The binder covers a largely helical face of an RNA polymerase sigma-70 domain-containing protein from Alphaproteobacteria, where hydrophobic and charged side chains lie beside a short loop. Every structure and effect described here is a prediction, with no binding measurements behind it.

Target: MDDKIDQELKYSHNQELAQRKKLMDDSMDILNPGEKEILTARRLTDEIATLEDLSKKYKISRERVRQIETKAFEKLQKAMLNASKSNNLLPKN

Starting nanobody (VHH): QVQLQESGGGLVQAGGSLRLSCTVSGRLSILSAMGWFRQAAGKGREFVAAMDLFLETTYHTDSVKGRFTISKDSAKNTMYLQMNSLKPEDTAVYYCAHKQGFSGPTRAEFYDNWGQGTQVTVSS

Backbone model:
Amino acid sequence: MDDKIDQELKYSHNQELAQRKKLMDDSMDILNPGEKEILTARRLTDEIATLEDLSKKYKISRERVRQIETKAFEKLQKAMLNASKSNNLLPKN
Amino acid sequence: QVQLQESGGGLVQAGGSLRLSCTVSGRLSILSAMGWFRQAAGKGREFVAAMDLFLETTYHTDSVKGRFTISKDSAKNTMYLQMNSLKPEDTAVYYCAHKQGFSGPTRAEFYDNWGQGTQVTVSS
Repeated sequence: MDDKIDQELKYSHNQELAQRKKLMDDSMDILNPGEKEILTARRLTDEIATLEDLSKKYKISRERVRQIETKAFEKLQKAMLNASKSNNLLPKN
Repeated sequence: QVQLQESGGGLVQAGGSLRLSCTVSGRLSILSAMGWFRQAAGKGREFVAAMDLFLETTYHTDSVKGRFTISKDSAKNTMYLQMNSLKPEDTAVYYCAHKQGFSGPTRAEFYDNWGQGTQVTVSS
């Protein structure tokens, strides 16, 4: 009996995590390719690229990389918030 | 502003267990991560474990893998660190911390908000 309840709770939670991942992936579509690449490399992976690395890669200043990163992150979070209705830790605004 | 409060520290014998809690007040952004760091007397602040709160990916430093488990209770806005098989070298002040985004979860300089810390002392 307890094993069935535990398995049902794990299944429901895994469904929720999959929905969150899909929501994030879908929300990335509001970003242009450059914004996606910079944001991913700076905020969304375990090993971050430095501002210098991306500055050299895209041939723009470090400050411009930082500006793109910050704007893209704000855009993604706003899109995710607007799309999300059921996440326990998500702010409504 | 996000505010963090640790609890659950104390004195425990080697081999014992403790569960630390970090209660969050204030508004969290949707893409947040939280981590646990510790500082032994005379040492720098060291990464212990972290969790991305949205995707729930977890990270643990090698010396605690298999012994410490990070988890959360979203309904209570609380993050936990379950510490099993405690050793004297785990003695430290444990801090919870919060950052935006998921990258650099092991780097203290990327965390924006910090709790006051809770002492964990593991005796021989």

Numbering runs sequentially along each chain and follows no antibody scheme. Names such as R20 always denote target residues, while binder residues are given by position. The starting design is the first reference, and each mutant is built on the best design so far.

The first mutant has L to T at position 31 in CDR1, with F to M at position 54 and L to D at position 55 in CDR2. The leucine at 31 packs against F73, L76, Q77 and M80, the phenylalanine against R20, M80 and L90, and the other leucine against K21. Predicted binding is sharply reduced. No reliable pose emerges, possibly because too much nonpolar surface is lost at once.

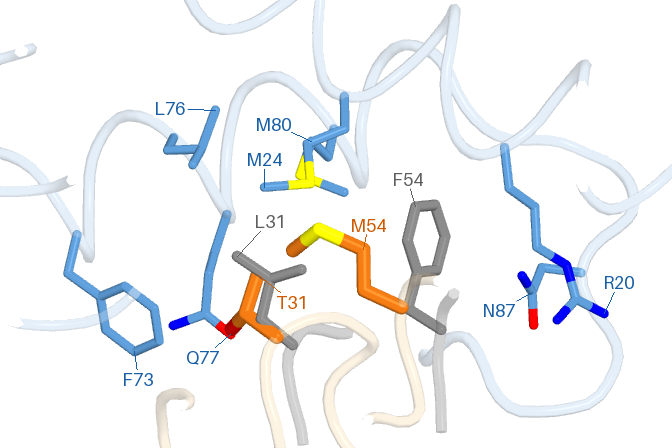
F to M at position 54 and L to T at position 31, overlaid on the reference pose near R20, F73 and M80, with old side chains gray, new ones orange and target residues blue. The close-ups each come from a single predicted structure, whose polar contacts are dashed; the description keeps to bonds found in a majority of the models.

Next come three CDR1 edits: S to R at position 29, I to L at position 30 and L to V at position 31. The serine hydrogen-bonds to Q77, and the isoleucine lies against Q77, M80, L81 and L90, beside the leucine's patch. The calculation strongly disfavors this mutant. Its placement is uncertain, so the bulky arginine cannot be separated from the two reshaped hydrophobes as a cause.

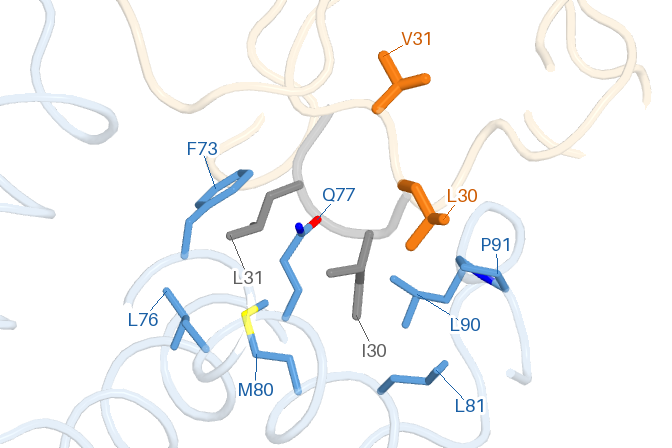
I to L at position 30 and L to V at position 31, overlaid on the reference pose near F73, M80 and L81.

S to N at position 29 and L to N at position 31 alter two contacts with Q77, while Y to H at position 59 replaces a CDR2 hydrogen bond partner of D46. Predicted binding is greatly reduced, with no dependable pose. Asparagine is probably a poor match for the oily surface around F73 and M80.

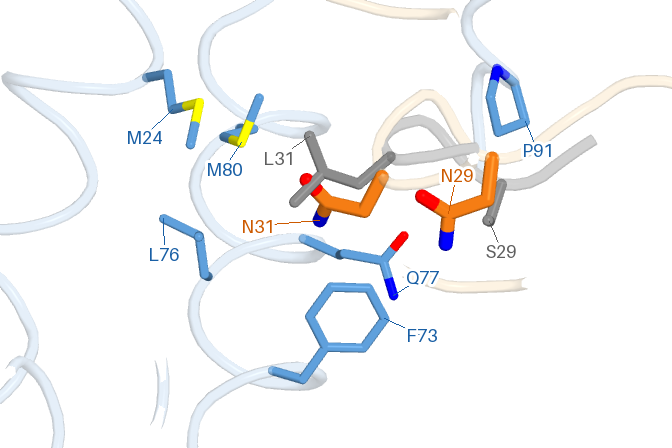
L to N at position 31 and S to N at position 29, overlaid on the reference pose near F73, Q77 and M80.

Another mutant combines I to G at position 30, L to I at position 31 and F to V at position 110. The first two sites share M80, and the CDR3 phenylalanine rests on I48. The combination is heavily disfavored, and the model cannot settle on a complex. Removing one side chain and shrinking another may strip packing from two separate patches.

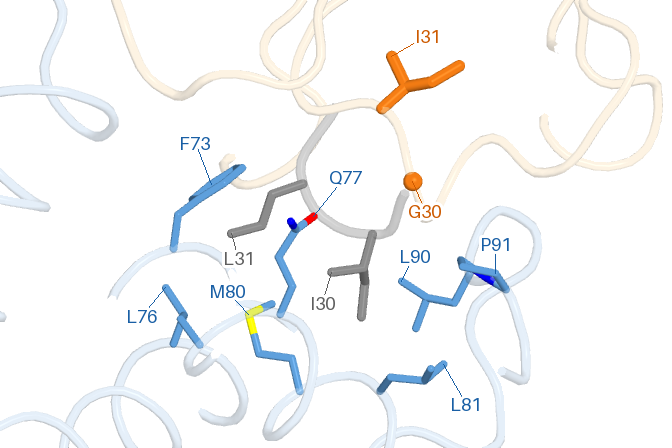
L to I at position 31 and I to G at position 30, overlaid on the reference pose near F73, M80 and L90.

L to W at position 53 accompanies S to D at position 103 and G to L at position 104. The leucine grazes R20 and the glycine grazes T45, D46 and I48, while the serine hydrogen-bonds to the backbone of R42 and R43. Predicted binding is much reduced. Without a trustworthy pose, crowding and repulsion near the acidic loop remain guesses.

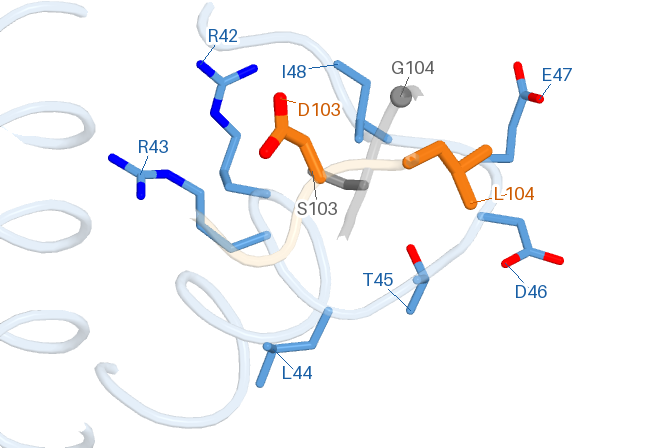
S to D at position 103 and G to L at position 104, overlaid on the reference pose beside R42 through I48.

The next edits are D to K at position 52, K to R at position 99 and Q to E at position 100. Only the glutamine has a steady contact, with F73. Predicted binding is improved, and this mutant becomes the reference. The new lysine forms a salt bridge with D46, the glutamate stays on F73, and the serine at 103 gains hydrogen bonds to the L44 and T45 backbone. Charge pairing with D46 is a plausible contributor, though not isolated, and the gain comes despite the arginine sitting near the like-charged R43.

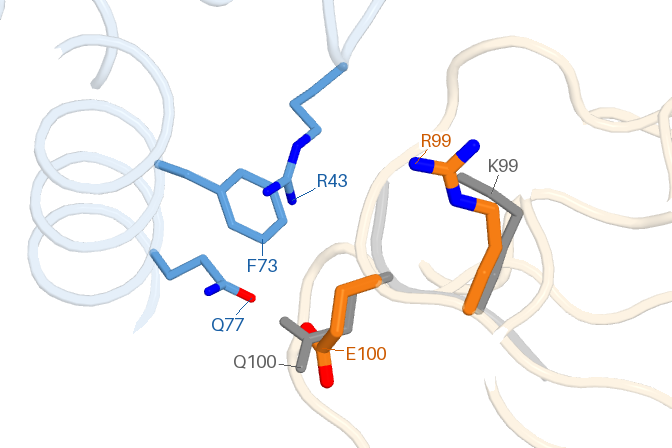
Q to E at position 100 and K to R at position 99, with R43, F73 and Q77.

Three aromatic sites change together: F to H at position 54, Y to S at position 59 and F to Y at position 110. The first now packs on R20, L23, M80 and P91, and the others meet D46 and I48, respectively. The calculation disfavors this mutant by a wide margin. Histidine keeps R20 and M80 but loses L23 and P91, serine leaves D46, and tyrosine stays on I48. The thinner CDR2 contacts are the likelier cause.

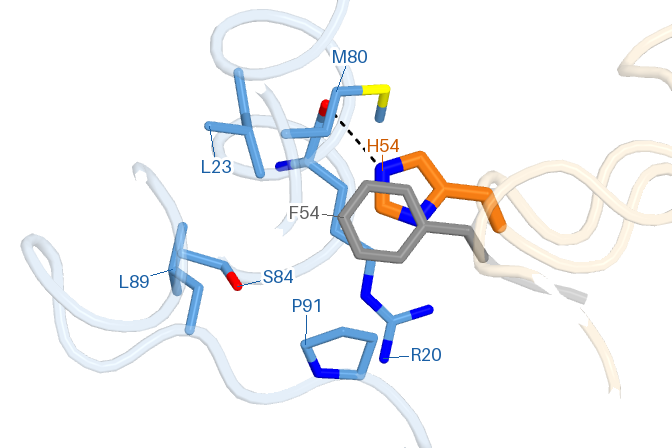
F to H at position 54, with R20, L23, M80 and P91.

I to T at position 30, Y to H at position 59 and E to V at position 100 replace residues touching Q77 and M80, D46, and F73, in that order. Predicted binding is reduced. Threonine packs only on L90, histidine keeps a hydrogen bond to D46 without the packing, and valine still meets F73. Lost cover over M80 may explain part of the decline.

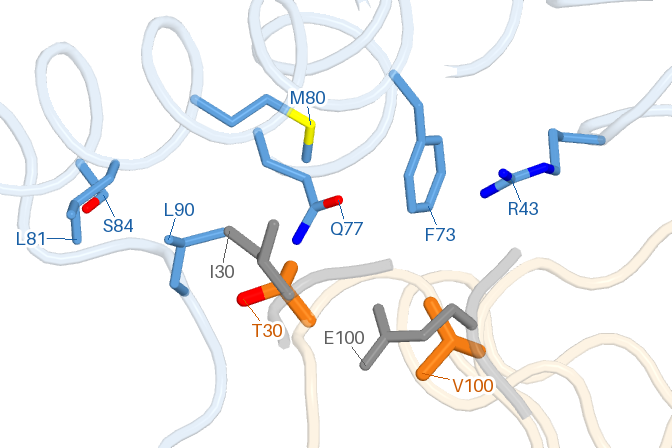
I to T at position 30 and E to V at position 100, with F73, Q77, M80 and L90.

The following mutant carries L to A at position 31, F to P at position 54 and G to W at position 104. The first two residues both cover M80, and the glycine now shares a backbone hydrogen bond with D46. It is strongly disfavored and yields no credible pose. Two large hydrophobes shrink, and proline may also distort CDR2.

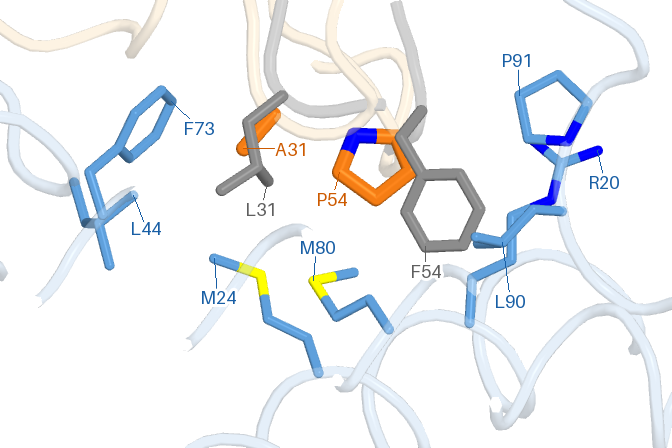
F to P at position 54 and L to A at position 31, with R20, F73 and M80.

L to E at position 31, F to W at position 54 and L to Q at position 55 alter the packing on F73, M80, K21 and M24. Predicted binding is again far below the reference, and the binder's placement is unresolved. Burying a carboxylate against nonpolar residues would be costly, so the mutant says little about tryptophan alone.

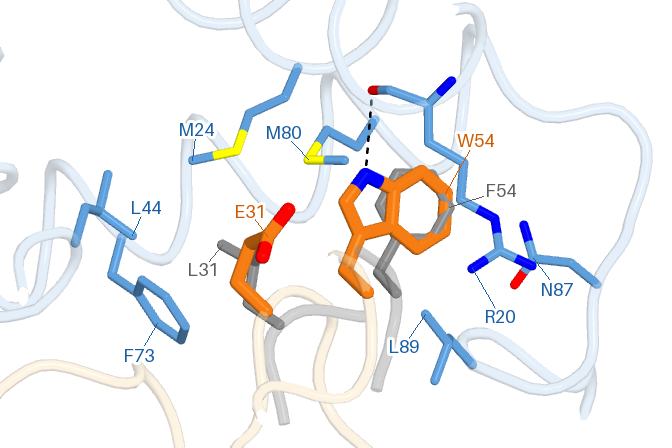
F to W at position 54 and L to E at position 31, with R20, M24, F73 and M80.

L to F at position 53 joins E to S at position 100 and F to P at position 102. The leucine skims R20, the glutamate meets F73, and the phenylalanine packs on M24 and L44 while pairing its backbone with R43. The calculation strongly disfavors the set and finds no convincing arrangement. Proline lacks both the aromatic ring and a backbone NH, and either loss could matter.

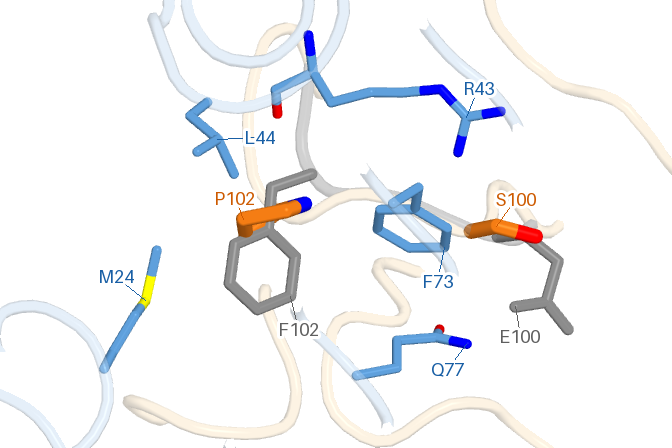
F to P at position 102 and E to S at position 100, with M24, R43, L44 and F73.

Then come E to V at position 56, G to W at position 104 and F to W at position 110. The glutamate contacts H13 and L17 and forms a salt bridge with R20, while the other two meet D46 and I48. Predicted binding is greatly reduced. Valine only brushes R20, and the leucine at 55 slips off K21 and M24. The tryptophans keep contact with D46 and I48, but their bulk may shift the binder.

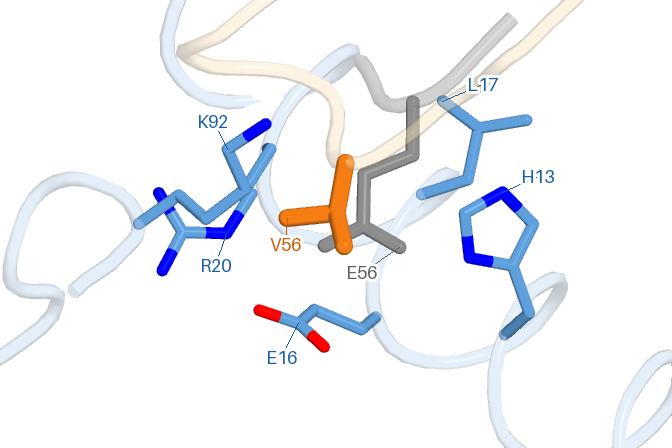
E to V at position 56, with H13, L17 and R20.

S to P at position 29, P to I at position 105 and F to Y at position 110 replace a hydrogen bond partner of Q77, a faint contact with D46 and the ring on I48. This mutant is favored by the calculation and takes over as the reference. Proline hardly reaches Q77, isoleucine has no steady partner, and tyrosine keeps I48. Backbone hydrogen bonds appear from positions 30 and 31 to Q77 and from position 100 to R43, suggesting better seated loops.

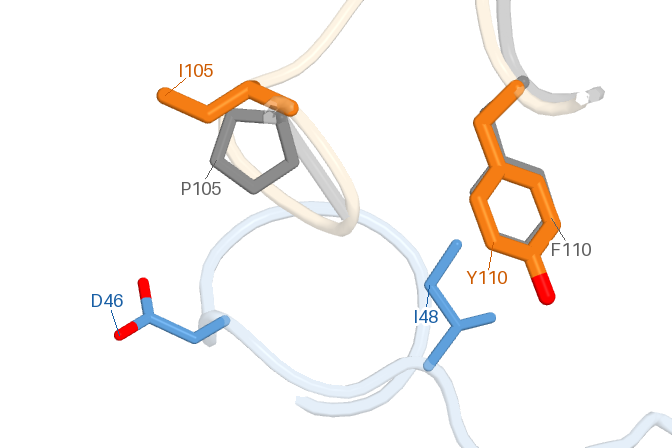
F to Y at position 110 and P to I at position 105, with D46 and I48.

The next mutant has L to I at position 28, I to P at position 30 and G to L at position 101. The leucine lies at the edge of N93 and the glycine at the edge of R43 and F73, while the isoleucine contacts Q77, M80 and L90. Predicted binding is sharply reduced. The new leucine packs on R43 and F73, but proline touches only L81, and positions 30 and 31 both lose their bonds to Q77. Proline's missing NH probably contributes.

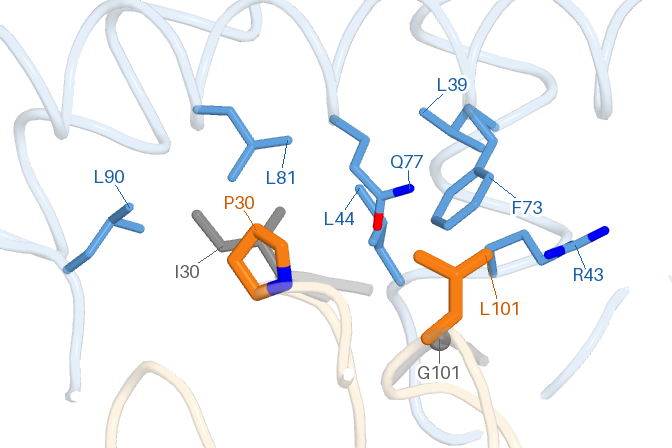
I to P at position 30 and G to L at position 101, with R43, F73, Q77 and L81.

P to S at position 29, K to D at position 52 and Y to F at position 110 restore starting residues at sites facing Q77, D46 and I48. The calculation heavily disfavors the result. The binder adopts a different pose, with aspartate paired to R20 and phenylalanine on I5 and L9. The lysine's bridge to D46 may help orient this design, although the starting binder reaches the site without it.

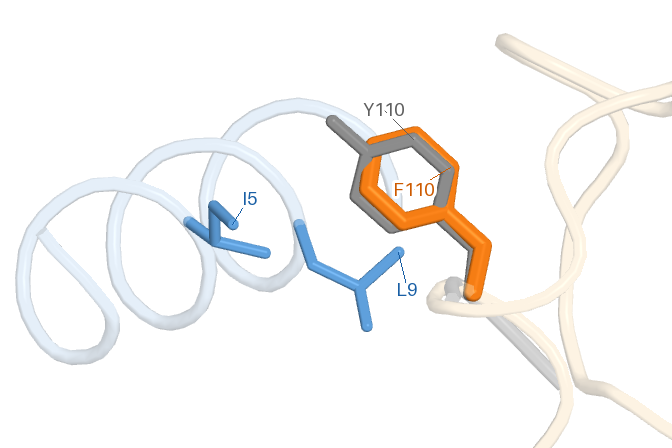
Y to F at position 110 near I5 and L9, with the reference binder overlaid on the new pose.

Y to T at position 59, F to T at position 102 and Y to R at position 110 remove rings that currently graze D46, cover M24 and L44, and rest on I48. Predicted binding is much reduced. Threonine at 59 has no steady contact, and arginine still lies on I48. Threonine at 102 adds hydrogen bonds to the R43 and L44 backbone, but these apparently cannot make up for the lost packing.

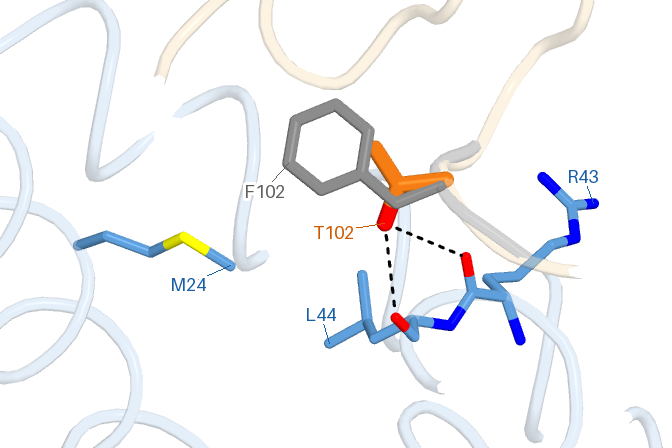
F to T at position 102, with M24, R43 and L44.

Another mutant brings P to I at position 29, L to I at position 31 and E to P at position 56. The proline lightly touches Q77, the leucine spans M24, F73, L76, Q77 and M80, and the glutamate contacts H13, L17 and R20. Predicted binding is improved, making this the new reference. Both isoleucines pack on F73, and the one at 31 keeps M24 and M80. Arginine at 27 gains a salt bridge with E74, and the backbone at 28 bonds to Q77. The refitted CDR1 plausibly outweighs the lost salt bridge to R20. Isoleucine at 31 also appeared in a disfavored mutant, so its accompanying edits evidently matter.

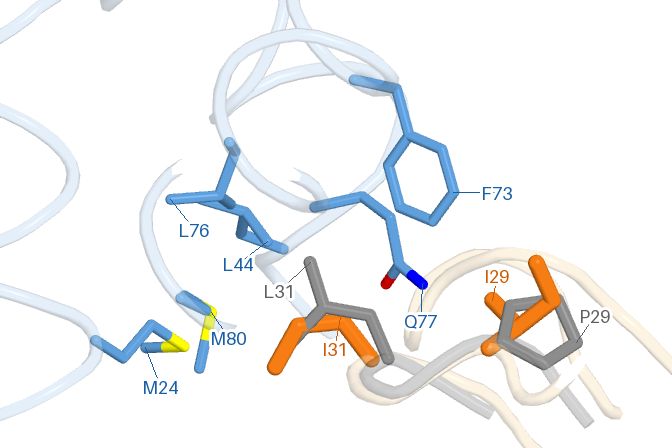
L to I at position 31 and P to I at position 29, with M24, F73 and M80.

This last reference is the best design overall, with a confidently modelled interface and predicted binding far better than at the start.

Final nanobody: QVQLQESGGGLVQAGGSLRLSCTVSGRLIIISAMGWFRQAAGKGREFVAAMKLFLPTTYHTDSVKGRFTISKDSAKNTMYLQMNSLKPEDTAVYYCAHREGFSGITRAEYYDNWGQGTQVTVSS

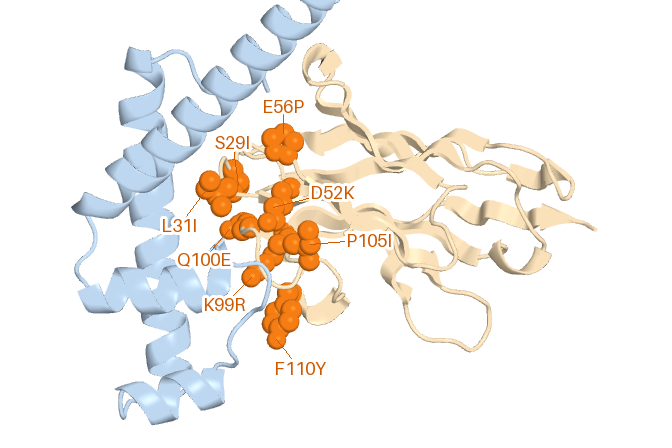
The final complex, with the target pale blue, the binder pale orange and side chains that differ from the start as orange spheres.

The predictions favor aliphatic side chains at positions 29 to 31 over F73, M80 and L81, with the CDR1 backbone free to bond to Q77. They favor phenylalanine at 54 against R20 and M80, leucine at 55 against K21 and M24, and lysine at 52 and tyrosine at 59 facing D46. In CDR3, the favored pattern is phenylalanine at 102 on L44, serine and glycine at 103 and 104 bonding to the backbone from R43 to D46, and an aromatic ring at 110 on I48. The salt bridge from position 56 appears dispensable.

Mutants with small or polar residues at 30, 31, 54 or 102, proline at 30, 54 or 102, or bulk at 104 are all disfavored. Because the edits always come in groups, these preferences remain inferences about individual positions.